# Side-chain swaps in a minibinder against CcmA

The target was CcmA from Hyphomicrobiales, the ATP-binding protein of a heme ABC exporter; the sequence used may represent one domain of it.

Target sequence: KERTQTYPLASVCHYLSIQNAMKSSLSVIDNLQFWAAFYSQYLRTPHEALADVGLSDLGHLPFRVLSTGQNRRVAIARLLLSYRPVWILDEPTSGVDSHTQSIFANLFQNHLIQGGMIIAATHTPLVLPEIYTIALEHFLP

The site lay mainly along two target strands, Met117 to Ala121 and Ile131 to Phe139, with nearby loops and a helix bearing Leu112 and Ile113. The 69-residue binder paired its first strand with the target's Ile131 strand and its second with the Met117 strand, while its two helices packed alongside.

Starting binder: MRLRDVILRAKREIEKLGGLPLVEIEYTLTSASGKRRKVKVVFDEDRNLKESEKIVVEFLRDLAEELNQ

The predicted pose of the binder on its target:
């Protein structure tokens, strides 16, 4: 696969793996500051991103002390630091409670109505309003 | 059926509904060994996302290769 074709995809996509890509011993805010420095253009500060996922008061805590749902919220907050039109999400709501799922649904909807796209590998509904679904079966050789 | 054809069909169906809601294309990929993954591709209908079709095709291709491992 040619590097030129892969490079544009990497520059327009946020990728969220099932692993949260955070250093467990660093604080929540330090983790997000690391990612903010990695991205060349900021959309939101780490503090603003944490507020969007309902974790304003937890930025000083080490990442390792967060619950599974809180970990996932921090991982989603990372995507808010820099705008990229395509979000590739691997099981984004796995292990989260209904409150966290509602927060994520609102954030997903905001991304989509701004012209973005979400590619999600998941068996769980994304819980989005006014959605038209086409289901396709694809059997690999 | 190619993803492009699915997207075009989705746009026609939305036009019949009289609105431009969010579109979800739900792929269920099944490997020869019977392993399955579901992929949901979600977008607001927007002609400015034509290059996004290529991203979806490449992602599905990569996932299909992973599923066959």
């Amino acid at each position: 696969k040619e590097r030129t074709q892969t490079y544009p995809l990497a520059s327009v996509c946020h990728y969220l793996s099932i692993q949260n890509a955070m250093k467990s011993s660093l604080s929540v805010i330090d983790n997000l500051q690391f990612w903010a420095a990695f991205y060349s253009q900021y959309l939101r500060t780490p503090h603003e991103a944490l507020a969007d996922v309902g974790l304003s008061d937890l930025g000083h805590l080490p990442f390792r002390v967060l619950s599974t749902g809180q970990n996932r919220r921090v991982a989603i907050a990372r995507l808010l630091l820099s705008y990229r039109p395509v979000w590739i999400l691997d099981e984004p709501t796995s292990g989260v409670d209904s409150h966290t799922q509602s927060i994520f649904a609102n954030l997903f909807q905001n991304h989509l109505i701004q012209g973005g796209m979400i590619i999600a590998a998941t068996h769980t509904p994304l819980v989005l309003p006014e959605i038209y679904t086409i289901a396709l079966e694809h059997f690999l050789p | 059926m190619r993803l492009r054809d699915v997207i075009l069909r989705a746009k026609r169906e939305i036009e019949k509904l009289g609105g431009l809601p969010l579109v979800e294309i739900e792929y269920t990929l099944t490997s020869a060994s019977g392993k399955r993954r579901k992929v949901k591709v979600v977008f607001d209908e927007d002609r400015n996302l034509k290059e996004s079709e290529k991203i979806v095709v490449e992602f599905l291709r990569d996932l299909a290769e992973e599923l066959n491992q």

All structures and binding effects here were computed from models, and none was measured. Each round was compared with the reference, the best design up to that point.

## Round 1: Asp44 to Asn

Swapping Asp44 to Asn left the predicted affinity essentially unaltered. On the binder's second strand, either residue only grazed the target's Leu112, Ile113 and Gly116. Removing the charge still left a short polar group beside a greasy patch, and the starting design remained the reference.

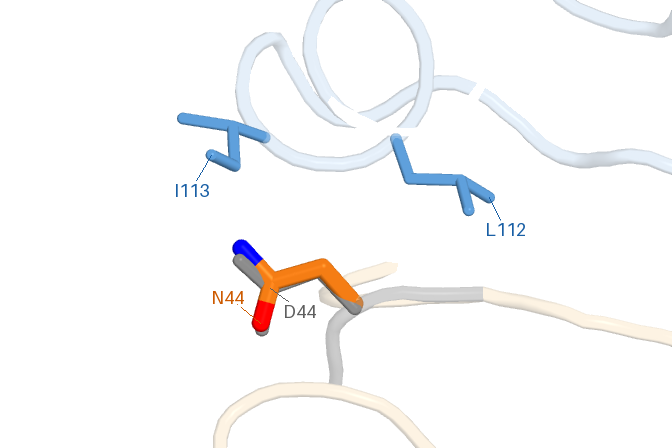
Asp44 to Asn beside Leu112 and Ile113, with the old side chain gray, the new one orange and target residues blue. Here and below, any dashes link polar atoms that lie close in one sampled model; the description keeps to bonds found in a majority of the models.

## Round 2: Ala64 to Trp and Asn68 to Ile

When Ala64 to Trp and Asn68 to Ile were introduced, the modelled complex was far weaker. Both positions, on the binder's second helix, had rested against the target's Leu140. Trp64 still did, but Ile68 made no lasting contact, and binder Lys40 left target Leu126. The bulky indole may have displaced the helix end, though the pair cannot be separated. Both were dropped.

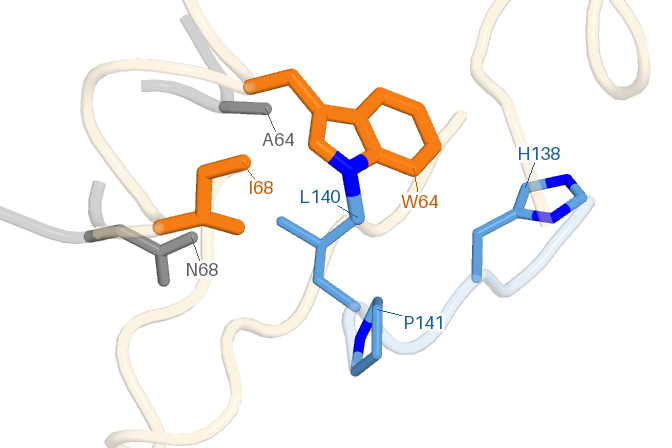
Ala64 to Trp and Asn68 to Ile near the target's His138, Leu140 and Pro141.

## Round 3: Leu17 to Lys and Glu26 to Gln

Together, Leu17 to Lys and Glu26 to Gln were predicted to leave binding much as it was. Lys17, in the first helix, gave up leucine's contact with the target's Tyr132. Gln26, in the first strand, retained the backbone hydrogen bonds to target Ile134 and Leu136 and reached Thr133, while binder Glu24 lost its packing and hydrogen bond there. Gains and losses may have cancelled, and the reference stood.

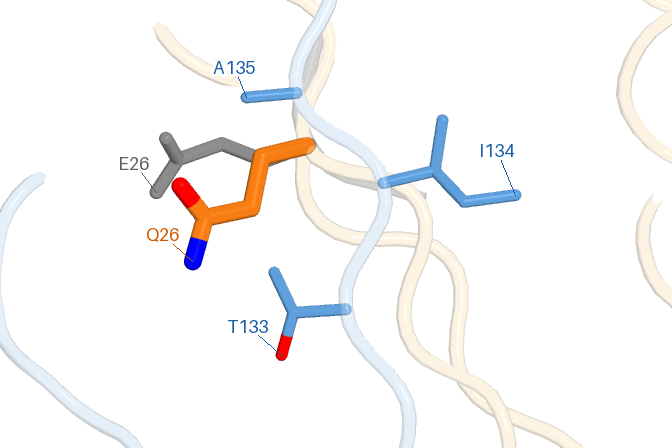
Glu26 to Gln beside the target's Thr133, Ile134 and Ala135.

## Round 4: Tyr27 to Val

For Tyr27 to Val, the computed change in binding was negligible. The first-strand tyrosine had lain against the target's Leu136, whereas valine only brushed Leu136 and His138. The binder's first helix perhaps compensated: Leu3 and Val6 reached target His138, and Glu13 moved from Tyr132 to Ile134. The swap was not kept.

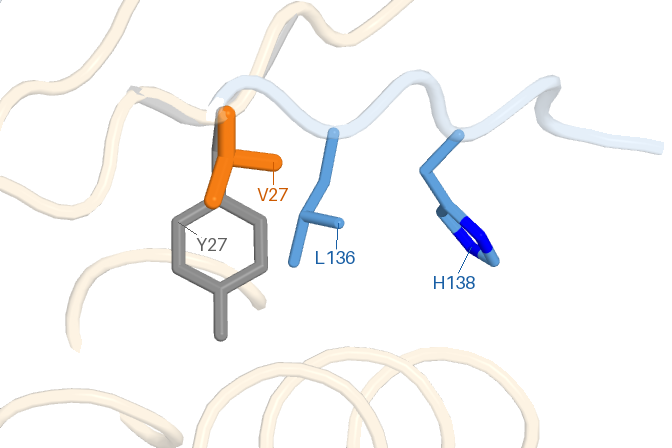
Tyr27 to Val with the target's Leu136 and His138.

## Round 5: Pro21 to Arg and Asp44 to Leu

Predicted affinity improved with Pro21 to Arg and Asp44 to Leu. In the loop before the first strand, Arg21 touched the target's Glu130 more lightly than proline had. Leu44 settled against target Leu112 and Ile113, which aspartate had merely skimmed, while binder Lys40 left Leu126. Covering that hydrophobic patch is a plausible explanation, but neither swap was tested alone. Both entered the new reference.

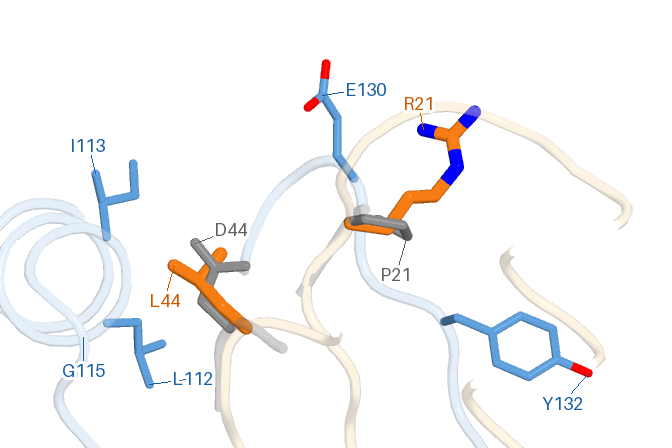
Pro21 to Arg and Asp44 to Leu among the target's Leu112, Ile113, Gly115, Glu130 and Tyr132.

## Round 6: Leu20 to Val

With Leu20 changed to Val, the modelled complex was tighter. In the same binder loop, leucine had made only glancing contact with the target's Glu130; valine instead sat against Tyr132. The shorter, branched side chain probably let the loop fit against the aromatic ring. This design became the reference, carrying Val20, Arg21 and Leu44.

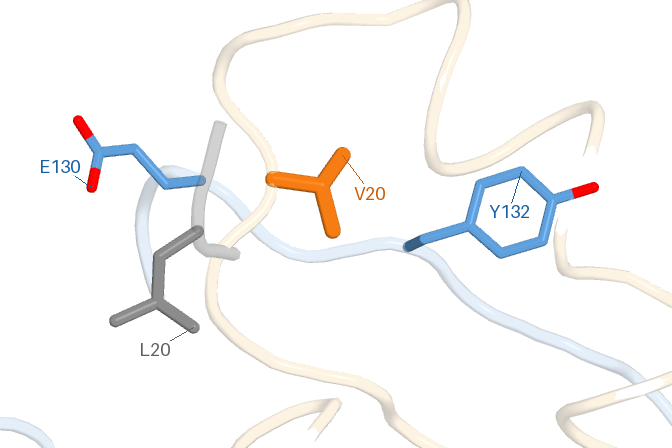
Leu20 to Val near the target's Glu130 and Tyr132, with the old binder superimposed on the new pose.

## Round 7: Glu24 to Met

Glu24 to Met in the binder's first strand weakened predicted binding. Methionine preserved the backbone pairing and the packing against target Ile131 and Thr133, but lost the hydrogen bond to Thr133. That may have mattered, although the bond also vanished in round 3 without a net penalty. Binder Leu22 and Arg47 also left target Leu128 and Met117, respectively. Glu24 stayed.

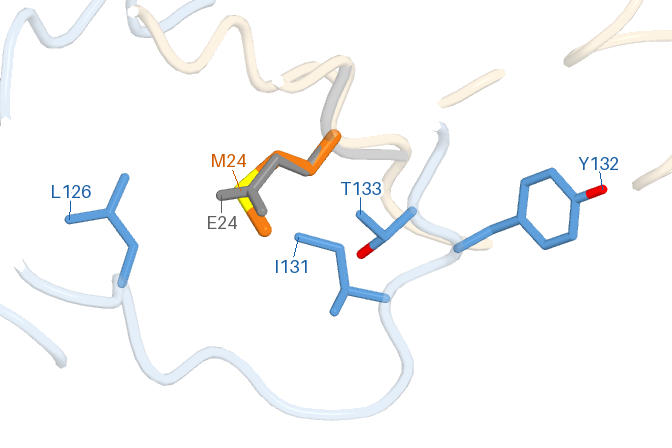
Glu24 to Met with the target's Leu126, Ile131, Tyr132 and Thr133.

## Round 8: Ile14 to Ala

The computed effect of Ile14 to Ala was close to nil. Shortening this first-helix residue nearly removed its contact with the target's Tyr132, and binder Ile25 and Arg47 lost touch with target Leu136 and Met117. Other binder residues around Tyr132 presumably covered the ring well enough. The reference was unchanged.

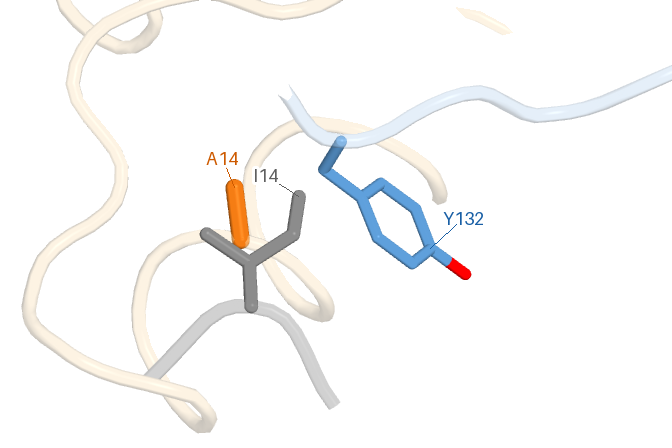
Ile14 to Ala beside the target's Tyr132.

## Round 9: Ser52 to Leu

Ser52 to Leu compromised the predicted affinity. From the second helix, leucine kept serine's contact with the target's Met117 and added Val86, but the binder's Phe43 and Arg47 both came off Met117. The larger side chain seems to have crowded its neighbours away from the methionine, and serine was retained.

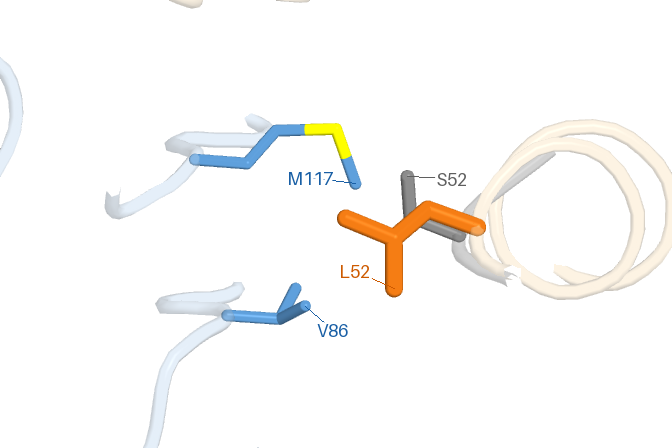
Ser52 to Leu with the target's Val86 and Met117.

## Round 10: Lys40 to Phe

When Lys40 to Phe was introduced, the modelled complex was much weaker. This second-strand lysine had bonded to the target's Ala120 through its backbone, lain against Thr122 and hydrogen-bonded to the backbone of Thr124. Phenylalanine added packing on Thr124 and Pro125 but lost that last bond, and binder Val6, Leu22 and Thr28 lost contacts elsewhere. The missing polar link may have contributed. The swap was rejected.

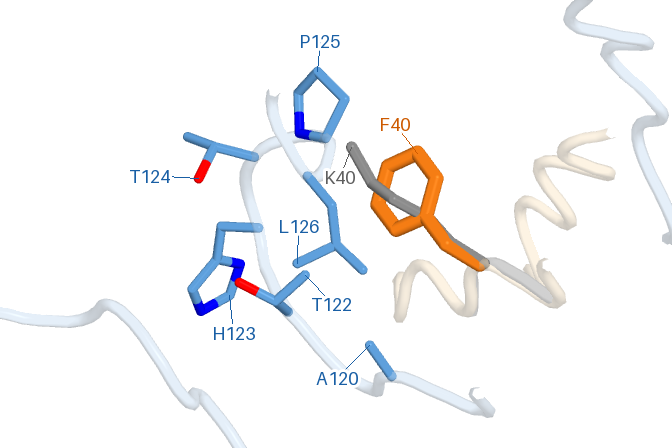
Lys40 to Phe against the target's Ala120 and the loop from Thr122 to Leu126.

## Round 11: Val41 to Tyr

Val41 to Tyr in the second strand was predicted to weaken binding greatly. Both residues packed against the target's Met117 and Ile119, and binder Arg47, Leu49 and Ile55 even gained contacts, so the contacts do not explain the result. A large, hydroxyl-bearing ring may simply fit this hydrophobic space poorly. Valine stayed.

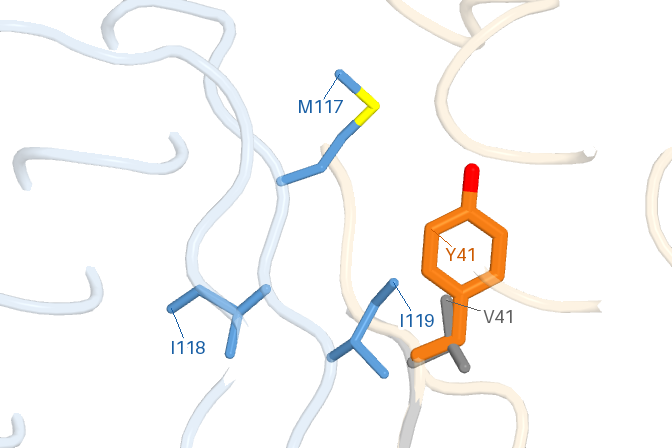
Val41 to Tyr over the target's Met117, Ile118 and Ile119.

## Round 12: Ala32 to Ser and Leu44 to Glu

Computed binding decreased with Ala32 to Ser and Leu44 to Glu. Binder loop position 32 remained at the fringe of the target's Leu140 and Pro141. Glu44 lost leucine's packing on target Ile113, and binder Leu22 and Thr28 also shed contacts. Returning a charge to the hydrophobic patch is the likelier cause, consistent with round 5, though it was not isolated. Neither swap was kept.

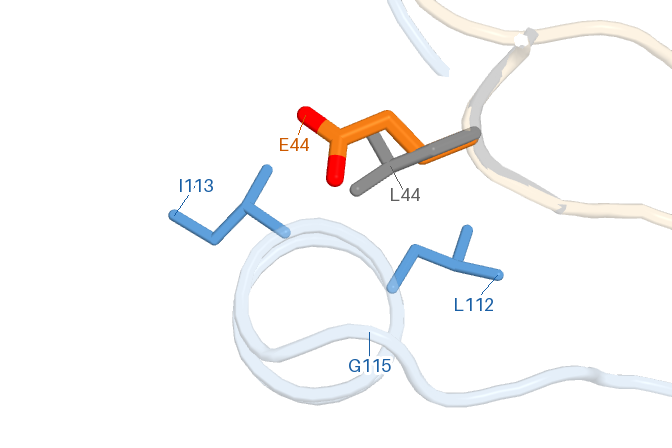
Leu44 to Glu beside the target's Leu112, Ile113 and Gly115.

## Round 13: Leu22 to Ile

Predicted affinity was lower for Leu22 to Ile. At the start of the first strand, leucine had nestled among the target's Leu112, Leu128 and Ile131, with backbone hydrogen bonds to Glu130 and Tyr132. Isoleucine lost both Leu128 and the Glu130 bond. Branching nearer the backbone probably shortened its reach and disturbed the pairing, so leucine remained.

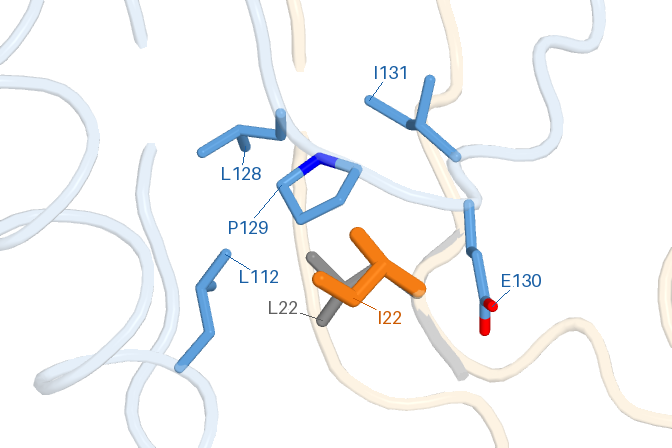
Leu22 to Ile with the target's Leu112 and Leu128 through Ile131.

## Round 14: Glu58 to Asp and Phe59 to Met

With Glu58 to Asp and Phe59 to Met in the second helix, the modelled complex was far weaker. Asp58 lost a faint contact with the target's Tyr7. Met59 still met target Ile88, Ile119 and Ala121, but binder Val6, Leu22 and Ile55 lost packing. Methionine may fill this space less well than a rigid ring, and aspartate favors helices less than glutamate; either could have contributed. Both were discarded.

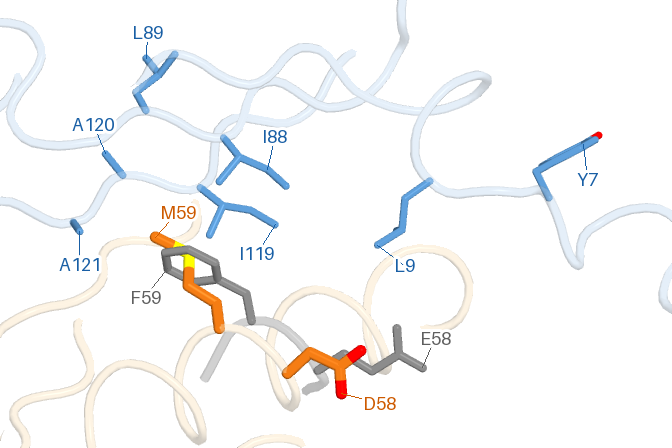
Glu58 to Asp and Phe59 to Met near the target's Tyr7, Leu9, Ile88, Ile119 and Ala121.

## Round 15: Lys40 to Phe and Glu58 to Ala

Lys40 to Phe combined with Glu58 to Ala left predicted binding about as it was. Phe40 again traded the hydrogen bond to target Thr124 for packing, Ala58 made no lasting contact, and binder Lys38 left target His123. Set against round 10, this suggests that helix-favoring Ala58 offset the penalty, perhaps by preserving the more distant contacts lost then. The lysine's hydrogen bond was evidently not indispensable. The reference stood.

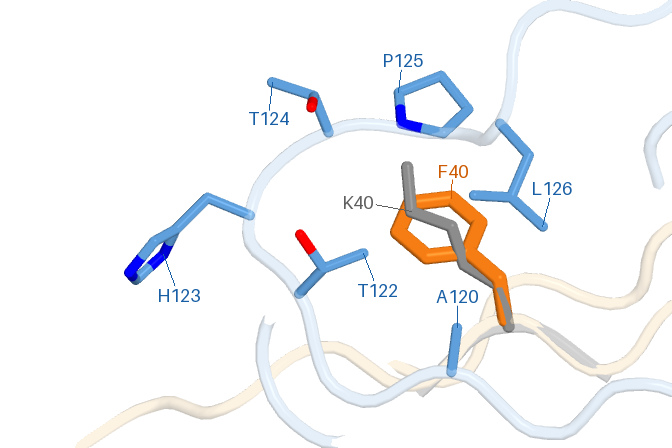
Lys40 to Phe with the target's Ala120 and Thr122 through Leu126.

## Round 16: Ile14 to Val and Glu24 to Asp

The computed change for Ile14 to Val and Glu24 to Asp was a large decrease in binding. Val14 left the target's Tyr132 and just brushed Ile134. Asp24 kept the strand pairing but lost the hydrogen bond to target Thr133, while the first helix shifted its contacts and binder Leu22 left Leu128. Since position 14 had tolerated alanine and position 24 had fared poorly with methionine, the shortened acid is the stronger suspect, though unproven. Neither was adopted.

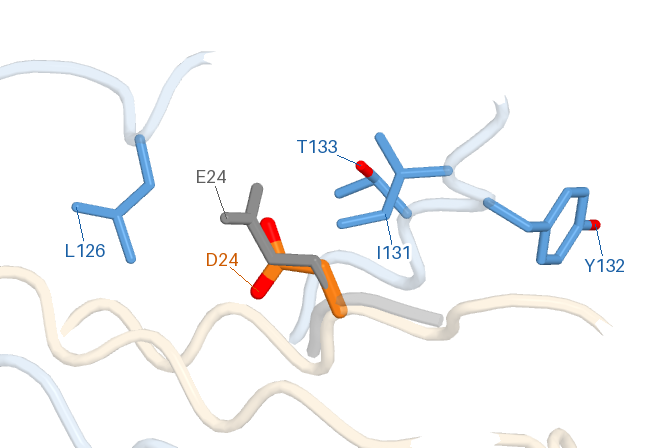
Glu24 to Asp beside the target's Leu126, Ile131, Tyr132 and Thr133.

## Round 17: Tyr27 to Ile

Tyr27 to Ile reduced the predicted affinity. Like valine earlier, isoleucine only skimmed the target's Leu136 and His138, and binder Leu3 and Val6 reached His138. This time binder Val6, Ile14 and Leu22 also lost target Ile134, Tyr132 and Leu128, respectively. Valine had been tested on the starting design, so the newer reference may have been more sensitive to this rearrangement. Tyrosine stayed.

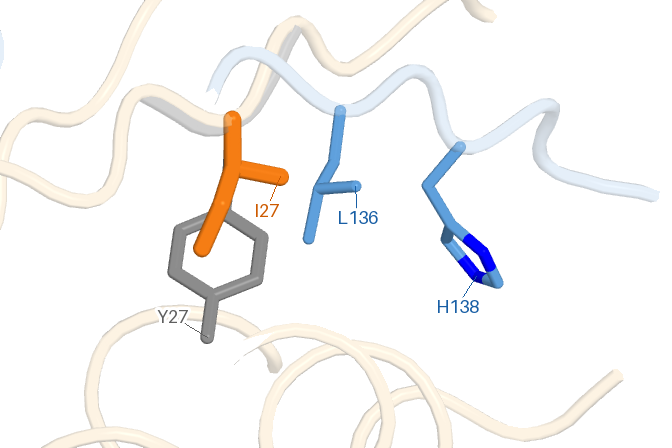
Tyr27 to Ile with the target's Leu136 and His138.

## Round 18: Val42 to Trp

When Val42 to Trp was introduced, the modelled complex was much weaker. The second-strand valine had packed against the target's Leu112; tryptophan also reached Ile118, Ala120, Leu128 and Ile131. Meanwhile, binder Val6, Leu22 and Ile25 lost their packing on target Ile134, Leu128 and Leu136. The indole probably intruded on space that Leu22 already used, and it was rejected.

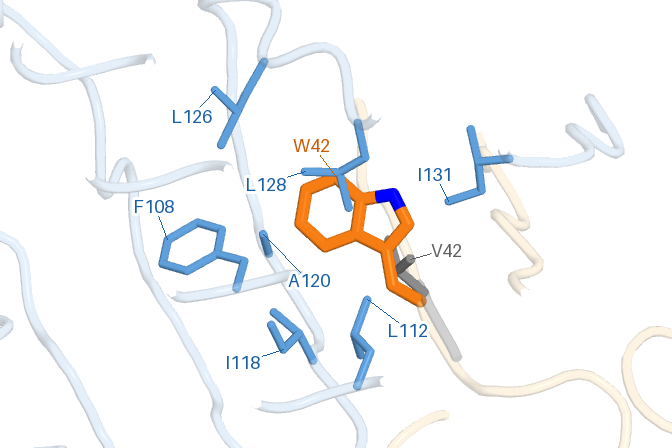
Val42 to Trp among the target's Phe108, Leu112, Ile118, Ala120, Leu126, Leu128 and Ile131.

## Round 19: Tyr27 to Leu

Tyr27 to Leu in the binder was predicted to weaken binding greatly. Leucine maintained packing on the target's Leu136 and added Glu137, so loss of local contact cannot explain the result. Binder Val6, Ile14 and Leu22 lost the same partners as in round 17. Tyrosine may have helped position the first helix in this reference, but the contacts do not show why leucine fared worse than isoleucine. It was not kept.

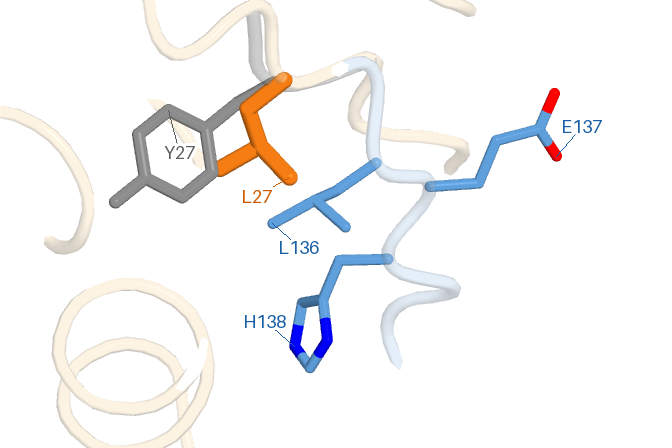
Tyr27 to Leu beside the target's Leu136, Glu137 and His138.

## The final design

The best design was the reference from round 6, carrying Leu20 to Val, Pro21 to Arg and Asp44 to Leu. Its predicted binding was far better than the starting design's, and its interface was modelled with confidence. In that model, Arg21 lay against the target's Ile113 and Glu130 and made a backbone hydrogen bond to Glu130.

Final binder: MRLRDVILRAKREIEKLGGVRLVEIEYTLTSASGKRRKVKVVFLEDRNLKESEKIVVEFLRDLAEELNQ

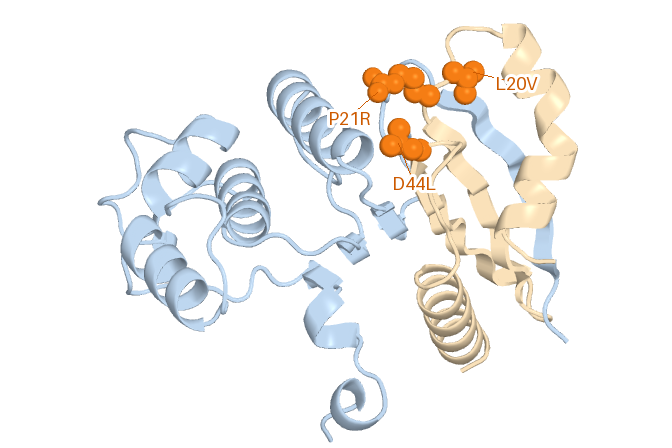
The whole final complex, with the target pale blue, the binder pale orange and the side chains that differ from the start as orange spheres.

## What this target wants from a binder

The predictions favored a binder built on backbone pairing, with residues 21 to 30 along target Glu130 to Leu140 and residues 38 to 42 along target Ile118 to Thr122. Hydrophobic side chains of the right size completed the fit: Val20 against target Tyr132, Leu22 among Leu112, Leu128 and Ile131, and Val41 and Val42 on Ile119 and Leu112. Leu44 against target Ile113 and Phe59 over Ile88 and Ile119 were also favored, though only on the evidence of paired swaps.

The models further preferred keeping Tyr27 over target Leu136, Glu24 within reach of Thr133 and a small residue at 52 beside Met117. Lys40 was the safer choice by the target's Thr124 loop, while binder positions 14, 17 and 26 appeared more forgiving.

The predictions argued against large aromatics at binder positions 41 and 42, isoleucine at 22 and probably an acid at 44. Extra contacts often came with weaker predicted binding when a bigger side chain displaced neighbours that already fitted.